# Replacements in a nanobody directed at a betaproteobacterial cyclase/dehydrase

Target, a cyclase/dehydrase from Betaproteobacteria: MQVRRSALVARPASHLFDLIEGAEHYPAFLPWCAGATILVRDDSVVSADISIRFKGMGFEIRTRNPKRRPEFMAIYLERGPFRRFYGEWQLKVLAEDACKVNFLLDYEFDSAVMTRMAGPVFDKIADKLVDAFVQRAIDVPPPVLAPTAPAEAPRAPDADWPPP

Starting nanobody (VHH): QVQLQESGGGLVQPGGSLRLSCAASGFTINRVALRWYRQAPGEEREFVAFISWSEDFTNYADSVKGRFTISRDNGKNTLYLQMNSLKPEDTAVYFCVAQFGVYDRSWGQGTQVTVSS

Computed backbone of the complex, before any changes:
């Protein structure tokens, strides 16, 4: 299954990036997200456990997301009911208060049972994910004195960029 | 049976150029992020360049920025590394890499690049 979505957003790329990166806040605005816990966060990576629930079923995933704020975040899966899972968030700065967001996701559940039971609902979740973050970015305006990321863009890890 | 086959290496003078190719089979490259690594004798493998699935994002090791360009041709299922202004310290075996998961990478066998007068 492959999802490709994009949108033009009248918000800074850094604002949208920080909403996407802030997985601990997902339960506040993503109805399918029952919980999220950050395991690792530094300049180059964020890793989280995310509980996904819908229609009386659910599963958990563990993501590991190499990133370069505000332009790029890859999505790899360390745990979850998937044989294959890779995604990308890309944000193109158009102006101080405008960006283009691109979301790409490729996935396959690891069993026929999961594909039949969870597949149609997860397909819809993934398909609408850009719209959900765009709406959140509109609903929550950029903070006037937002904490800046440490230093300029984080340097890429020389040995294994994007990092494991 | 994922396979990656590098080619285009060779001997070149300092300041010269080479273009490396990496032909992929068993998967389509337009669905994965791709990388080049290199390894000099007696050293660990070192990151060289990254290209995202969408091609809009690239990243380079500081030692090659401005001299090397990663690209791909999805129609030919081939990854490229254009290497300009080559230096003796660029001498290494160059590997292309496809990453399918956090711990799931497929490596090519490598192609030798030697920069020497």
């Amino acid at each position: 299954m492959q999802v490709r979505r994009s949108a033009l957003v009248a918000r800074p790329a850094s604002h949208l990036f920080d909403l996407i990166e802030g997985a601990e806040h997902y339960p506040a605005f993503l109805p399918w997200c029952a919980g999220a816990t950050i395991l690792v966060r530094d300049d180059s990576v964020v890793s989280a456990d995310i509980s996904i629930r819908f229609k009386g079923m659910g599963f958990e995933i563990r993501t590991r997301n190499p990133k370069r704020r505000p332009e790029f975040m890859a999505i790899y899966l360390e745990r979850g009911p998937f044989r294959r899972f890779y995604g990308e968030w890309q944000l193109k700065v158009l102006a101080e208060d405008a960006c283009k967001v691109n979301f790409l996701l490729d996935y396959e559940f690891d069993s026929a049972v999961m594909t039949r039971m969870a597949g149609p609902v997860f397909d819809k979740i993934a398909d609408k994910l850009v719209d959900a973050f765009v709406q959140r970015a509109i609903d929550v305006p950029p903070p006037v004195l937002a904490p800046t990321a440490p230093a300029e863009a984080p340097r890429a890890p020389d040995a294994d960029w994007p990092p494991p | 049976q994922v396979q990656l086959q590098e080619s285009g290496g060779g001997l070149v003078q300092p300041g010269g150029s080479l273009r490396l190719s990496c032909a992929a089979s068993g998967f389509t490259i337009n669905r994965v992020a791709l990388r080049w690594y290199r390894q000099a004798p007696g050293e660990e493998r070192e990151f060289v360049a990254f290209i995202s699935w969408s091609e809009d994002f690239t990243n380079y090791a500081d030692s090659v920025k401005g001299r090397f360009t990663i690209s791909r041709d999805n129609g030919k299922n081939t990854l490229y590394l254009q290497m300009n202004s080559l230096k003796p310290e660029d001498t290494a075996v160059y590997f292309c890499v496809a990453q399918f998961g956090v711990y799931d990478r497929s490596w090519g066998q490598g192609t030798q690049v030697t920069v020497s007068s």

The site spans strands of the target bearing aromatic residues (Phe72, Tyr76, Tyr86) among charged ones (Arg64, Arg68, Glu78, Glu88, Asp106), together with a loop around Trp161. The starting binder engages it through all three CDRs and framework residues Tyr37 and Phe47. Numbering is sequential along each chain and follows no antibody convention. All structures, and the binding outcomes drawn from them, are computed rather than measured.

## 1. V32I

Assuming the binder acquires V32I, the complex is predicted to be much more stable. In CDR1, Val32 has no steady contact, whereas Ile32 grazes target Tyr86. The extra methylene may improve local packing, although so light a contact hardly explains the size of the gain. This variant becomes the working design.

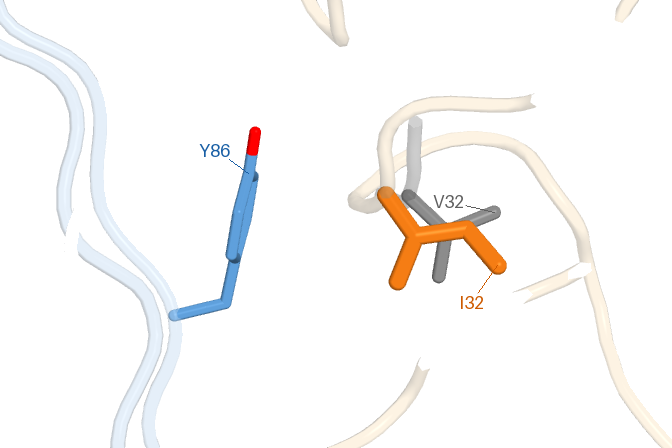
V32I beside target Tyr86, with the old side chain in gray, the new one in orange and the target in blue. Each close-up shows one of several predicted models, with close polar atoms joined by dashes; only those that persist from model to model count as bonds in the text.

## 2. R105K

With R105K in place, the binder is predicted to outperform the working design. Arg105 in CDR3 hydrogen-bonds to the backbone of target Pro163 and rests against Pro164. Lys105 has no lasting partner, and binder Asp56 stops packing against target Lys92. These losses do not explain the improvement. The replacement is carried forward.

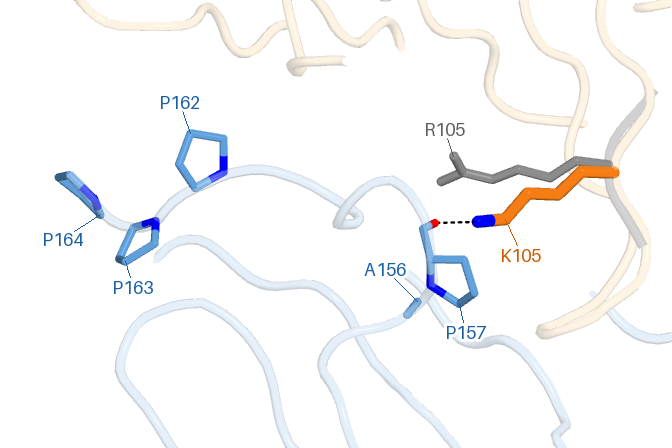
R105K near target Pro162, Pro163 and Pro164.

## 3. I32M, N59K and V102T

Introduced together, I32M, N59K and V102T give a predicted affinity that is severely compromised. Met32 still grazes target Tyr86, while Lys59 in CDR2 keeps target Trp161 but loses the hydrogen bond to Arg68. Val102 in CDR3 lies against target Arg64, Tyr76, Leu77 and Glu78, with a backbone bond to Leu77; the more polar threonine retains only Glu78. Either loss could contribute, and the set is discarded.

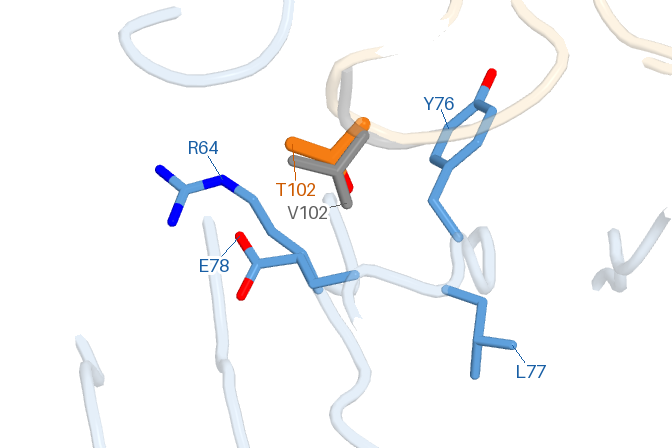
V102T among target Arg64, Tyr76, Leu77 and Glu78.

## 4. N30S

Once N30S is introduced, the modelled interaction persists essentially unaltered. Neither asparagine nor serine at this CDR1 position makes steady contact with the target, which probably accounts for the tolerance. The working design stays as it is.

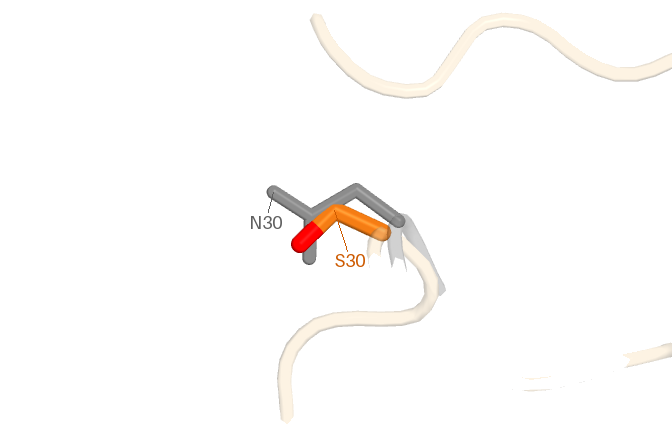
N30S, with no target residue close enough to be drawn.

## 5. I32P, F50Y and N59Y

I32P, F50Y and N59Y are estimated to diminish binding greatly. In the working design, Phe50 in CDR2 packs against target Phe72 and Trp161, and Asn59 bonds to target Arg68. Proline restricts the backbone and both tyrosines add bulk, but the variant cannot be placed reliably, so the cause remains open. None is kept.

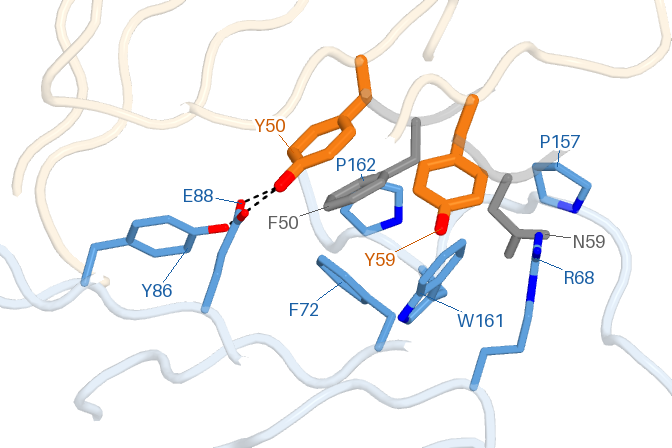
N59Y and F50Y with target Arg68, Phe72 and Trp161.

## 6. D56G

D56G is expected to leave complex formation largely unaffected. Both residues at this CDR2 position only brush target Gln90, suggesting that the carboxylate is dispensable. Binder Ser54 gains a hydrogen bond to target Glu88 and contact with Leu104, without net benefit. The replacement is not adopted.

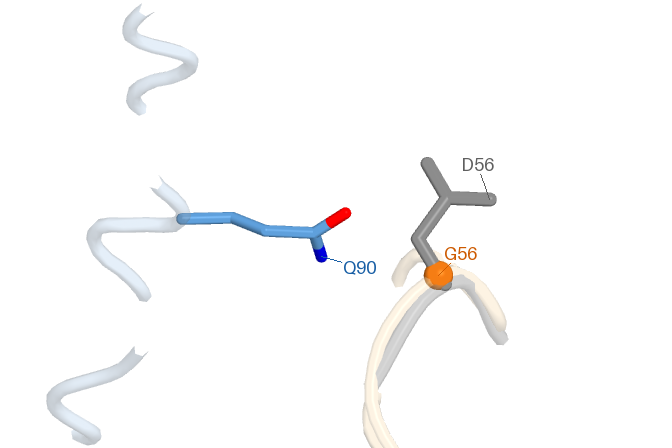
D56G beside target Gln90.

## 7. R31I, F57L and F100Y

If the binder acquires R31I, F57L and F100Y, the modelled complex is far less stable. Isoleucine cannot reproduce the salt bridge from Arg31 in CDR1 to target Asp106. Leucine lacks the ring that Phe57 in CDR2 lays against target Arg68, Glu71, Phe72 and Trp161, while Phe100 in CDR3 has only marginal contacts to lose. No dependable pose emerges to separate these effects, and the set is dropped.

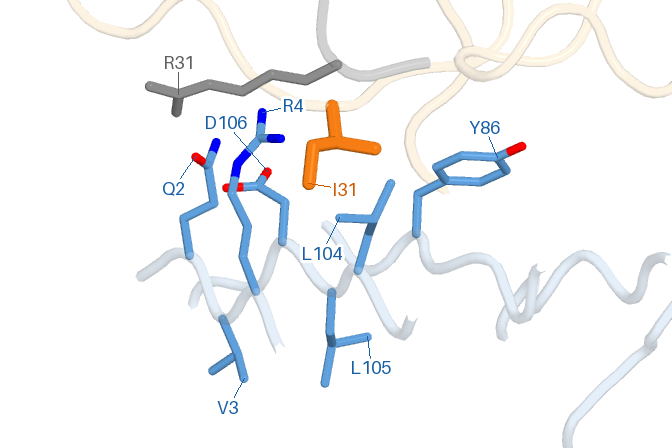
R31I near target Gln2, Tyr86 and Asp106.

## 8. R35D

Carrying R35D, the binder is predicted to fall far short of the working design. This CDR1 position still hydrogen-bonds to target Tyr76, but the pose shifts. Binder Ala33 and Phe50 gain packing, while Arg31 loses its salt bridge to target Asp106 and binder Phe47 leaves target Trp161. The charge reversal may suit the acidic surroundings, such as target Asp160, poorly. Arg35 stays.

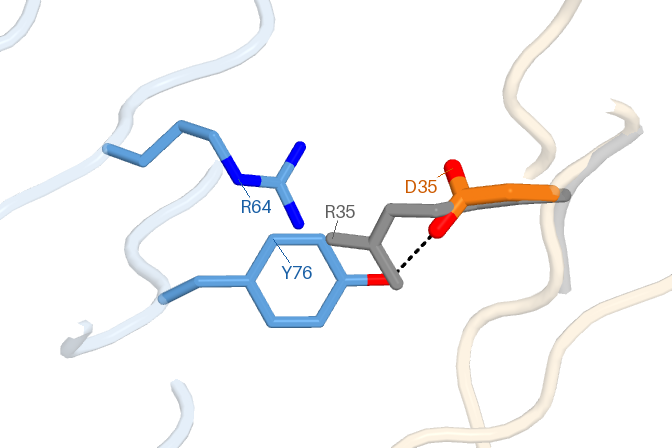
R35D with target Arg64 and Tyr76, the old binder laid onto the new pose.

## 9. F50Y

Introduced alone, F50Y gives a much lower predicted affinity. Tyr50 keeps target Phe72 and Trp161 and adds Pro162, yet binder Val102 loses both its packing and its backbone bond with target Leu77. The hydroxyl may be hard to accommodate among these rings without disturbing CDR3. Phe50 is retained.

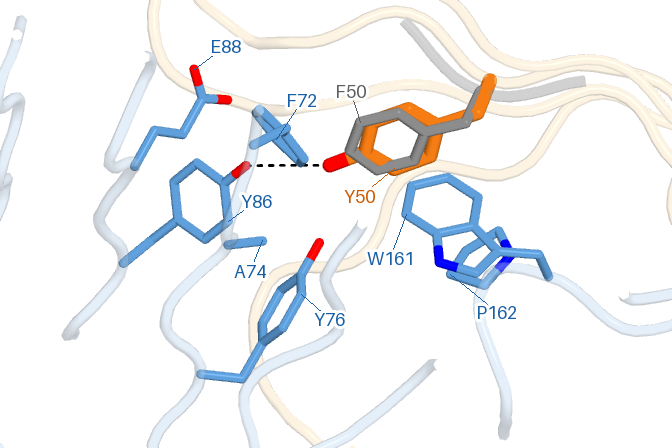
F50Y among target Phe72, Trp161 and Pro162.

## 10. F50I, W53M and K105L

Once F50I, W53M and K105L are introduced, the computed interaction weakens sharply. Ile50 loses target Phe72. Met53 in CDR2 keeps target Tyr86, Glu88 and Leu104 but misses Gln2, Leu105 and Asp106, which the broad indole covers. Position 105 remains unengaged, and binder Phe47 parts from target Trp161 and Pro162. Reduced aromatic packing is a plausible cause, though no replacement is isolated. All three are discarded.

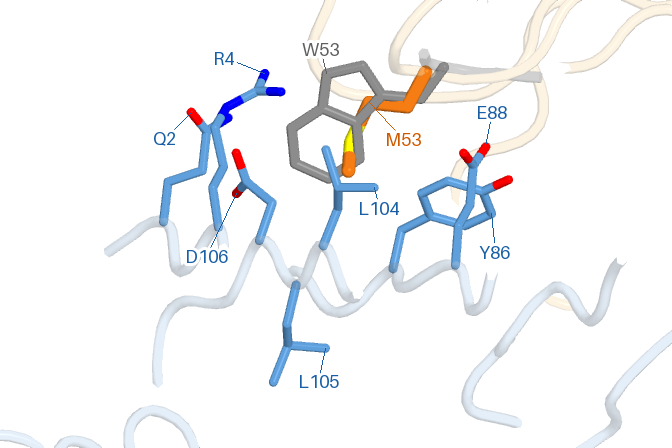
W53M with target Gln2, Tyr86, Glu88, Leu104, Leu105 and Asp106.

## 11. I32T, E55S and V102A

I32T, E55S and V102A together bring a large fall in estimated binding. Thr32 loses the light contact with target Tyr86, and position 55 in CDR2 has no steady partner either way. Ala102 preserves the backbone bond to target Leu77 but no longer packs against that residue or Tyr76. Binder Ser54 also loses its backbone bond to target Glu88. Less nonpolar bulk at 32 or 102 may be responsible, and the working design is unchanged.

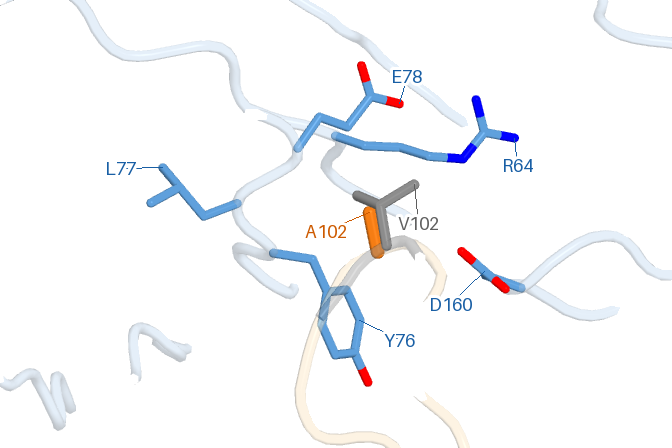
V102A beside target Arg64, Tyr76, Leu77 and Glu78.

## 12. F50L

F50L is predicted to disfavor complex formation. Leu50 holds neither Phe72 nor Trp161 of the target, and binder Phe47, Phe57 and Asn59 all lose Trp161 as well. The phenyl ring therefore appears to organize a cluster around that tryptophan, which hydrophobicity alone does not sustain. Phe50 stays.

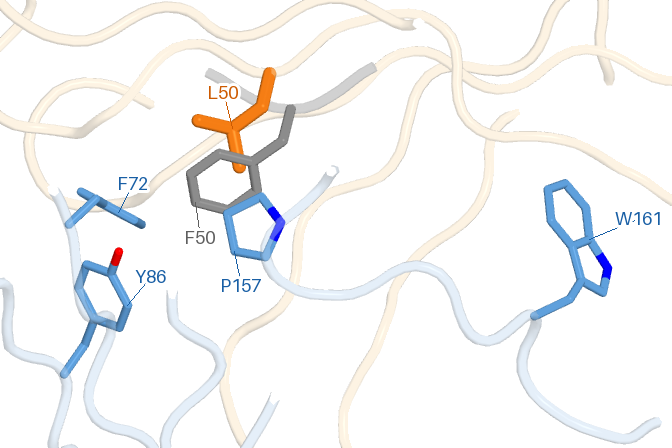
F50L near target Phe72 and Trp161.

## 13. F50G, W53L and V102P

Assuming the binder takes on F50G, W53L and V102P, the complex is expected to be far less stable. Two aromatic side chains leave the interface, and proline removes the amide hydrogen from a backbone that pairs with target Leu77. Any of these could matter, but the variant has no trustworthy pose to inspect. It is set aside.

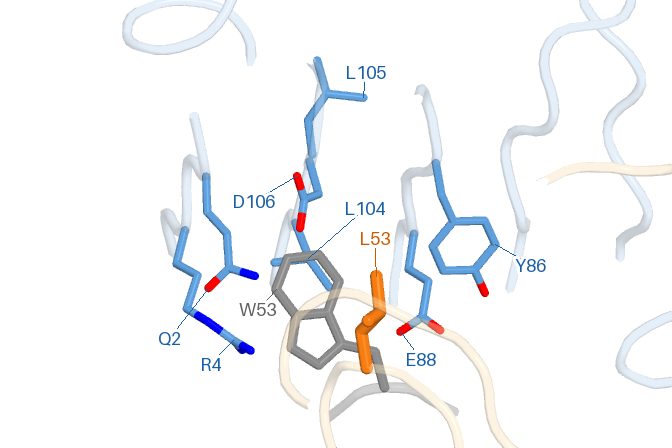
W53L with target Tyr86, Glu88, Leu104 and Asp106.

## 14. S52A, S54W and N59D

With S52A, S54W and N59D in CDR2, the binder is predicted to underperform the working design by a wide margin. Beforehand, Ser52 sits against target Phe72, Ser54 bonds to target Glu88 and Gln90, and Asn59 bonds to target Arg68. Tryptophan might crowd this close approach, although the variant's placement is too uncertain to tell. Nothing from this round is kept.

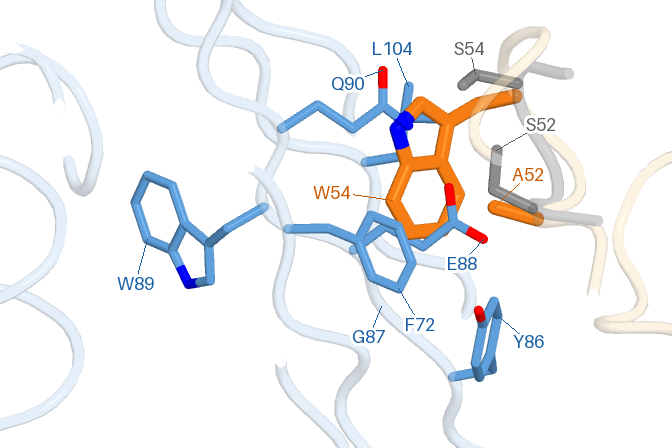
S54W and S52A near target Phe72, Glu88 and Gln90, the variant laid onto the earlier design's pose.

## 15. S52K

Introduced into the binder, S52K severely compromises predicted affinity. Serine fits against target Phe72, whereas the lysine variant yields no reliable arrangement of the complex. A long, charged side chain probably lacks room beside that ring. Ser52 is retained.

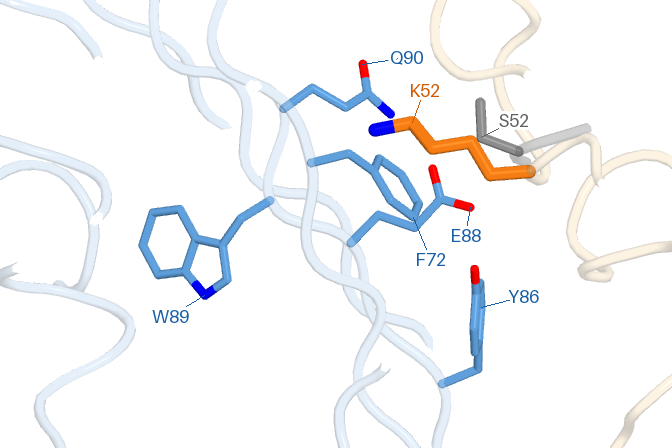
S52K near target Phe72, Glu88 and Gln90, the variant laid onto the earlier design's pose.

## 16. N30S, R31K and G101R

Once N30S, R31K and G101R are introduced, the modelled interaction strengthens. Lys31 keeps the salt bridge to target Asp106, hydrogen-bonds to Gln2 and avoids arginine's close approach to the like-charged target Arg84. In CDR3, Gly101 only skims target Tyr76 and Leu77, whereas Arg101 bonds to the backbone of target Phe82. Binder Arg35 gains a bond to the backbone of target Asp160.

Ser30 has no steady contact and is neutral alone in round 4, so the gain probably comes from Lys31, Arg101 or both. All three enter the working design.

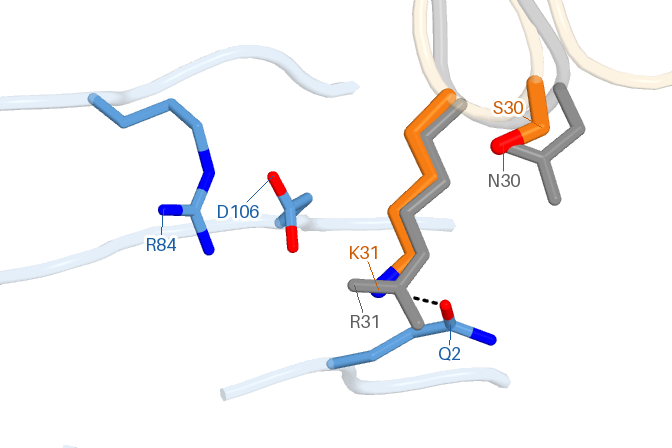
R31K and N30S with target Gln2, Arg84 and Asp106.

## 17. K31V

K31V is predicted to strongly disfavor complex formation. Valine gives up the salt bridge to target Asp106 and the hydrogen bond to Gln2, leaving only glancing contacts. Bonds from binder Arg35 to target Asp160 and from binder Ser54 to target Glu88 also disappear. The position evidently benefits from a long, positive side chain, and Lys31 stays.

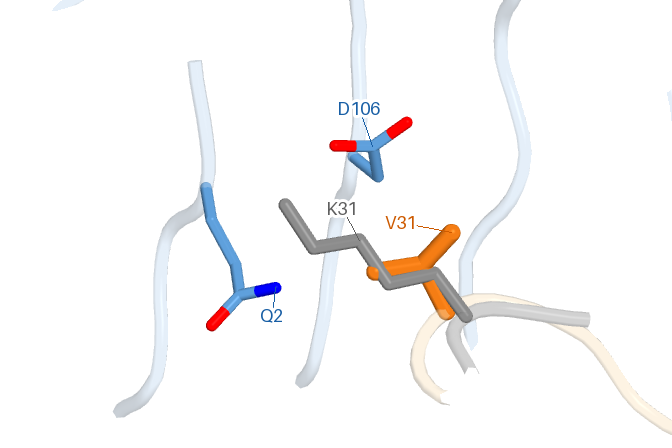
K31V beside target Gln2 and Asp106.

## The resulting design and what the target favors

Best design overall: QVQLQESGGGLVQPGGSLRLSCAASGFTISKIALRWYRQAPGEEREFVAFISWSEDFTNYADSVKGRFTISRDNGKNTLYLQMNSLKPEDTAVYFCVAQFRVYDKSWGQGTQVTVSS

It carries N30S, R31K, V32I, G101R and R105K, has a confidently modelled interface, and is predicted to bind far better than the starting nanobody.

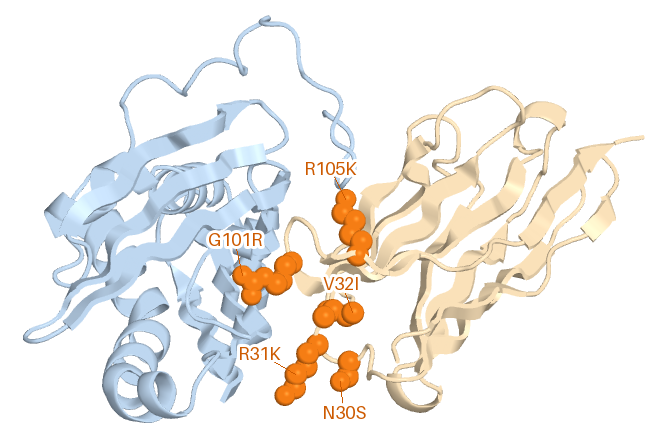
The whole final complex, with the target in pale blue, the binder in pale orange and side chains that differ from the start as orange spheres.

The predictions favor an aromatic core in the binder, with Phe50 and Phe57 against target Phe72 and Trp161, and Trp53 across target Tyr86, Glu88 and Leu104. The evidence is firmest for Phe50, where neither tyrosine nor leucine substitutes. Trp53, Phe57, Val102 and the hydrogen-bonding Ser54 and Asn59 are supported only by their contacts and by combined replacements.

Around this core, the predictions favor a positive residue at 31 facing target Asp106, isoleucine at 32, arginine at 35 and a small side chain at 52. Lysine is preferred to arginine at 105 for unclear reasons, and Arg101 may help by reaching the target backbone. Positions 30 and 56 tolerate the smaller residues tried. The changes to avoid, on these predictions, are loss of charge at 31, charge reversal at 35, alteration of the ring at 50 and a long, charged side chain at 52.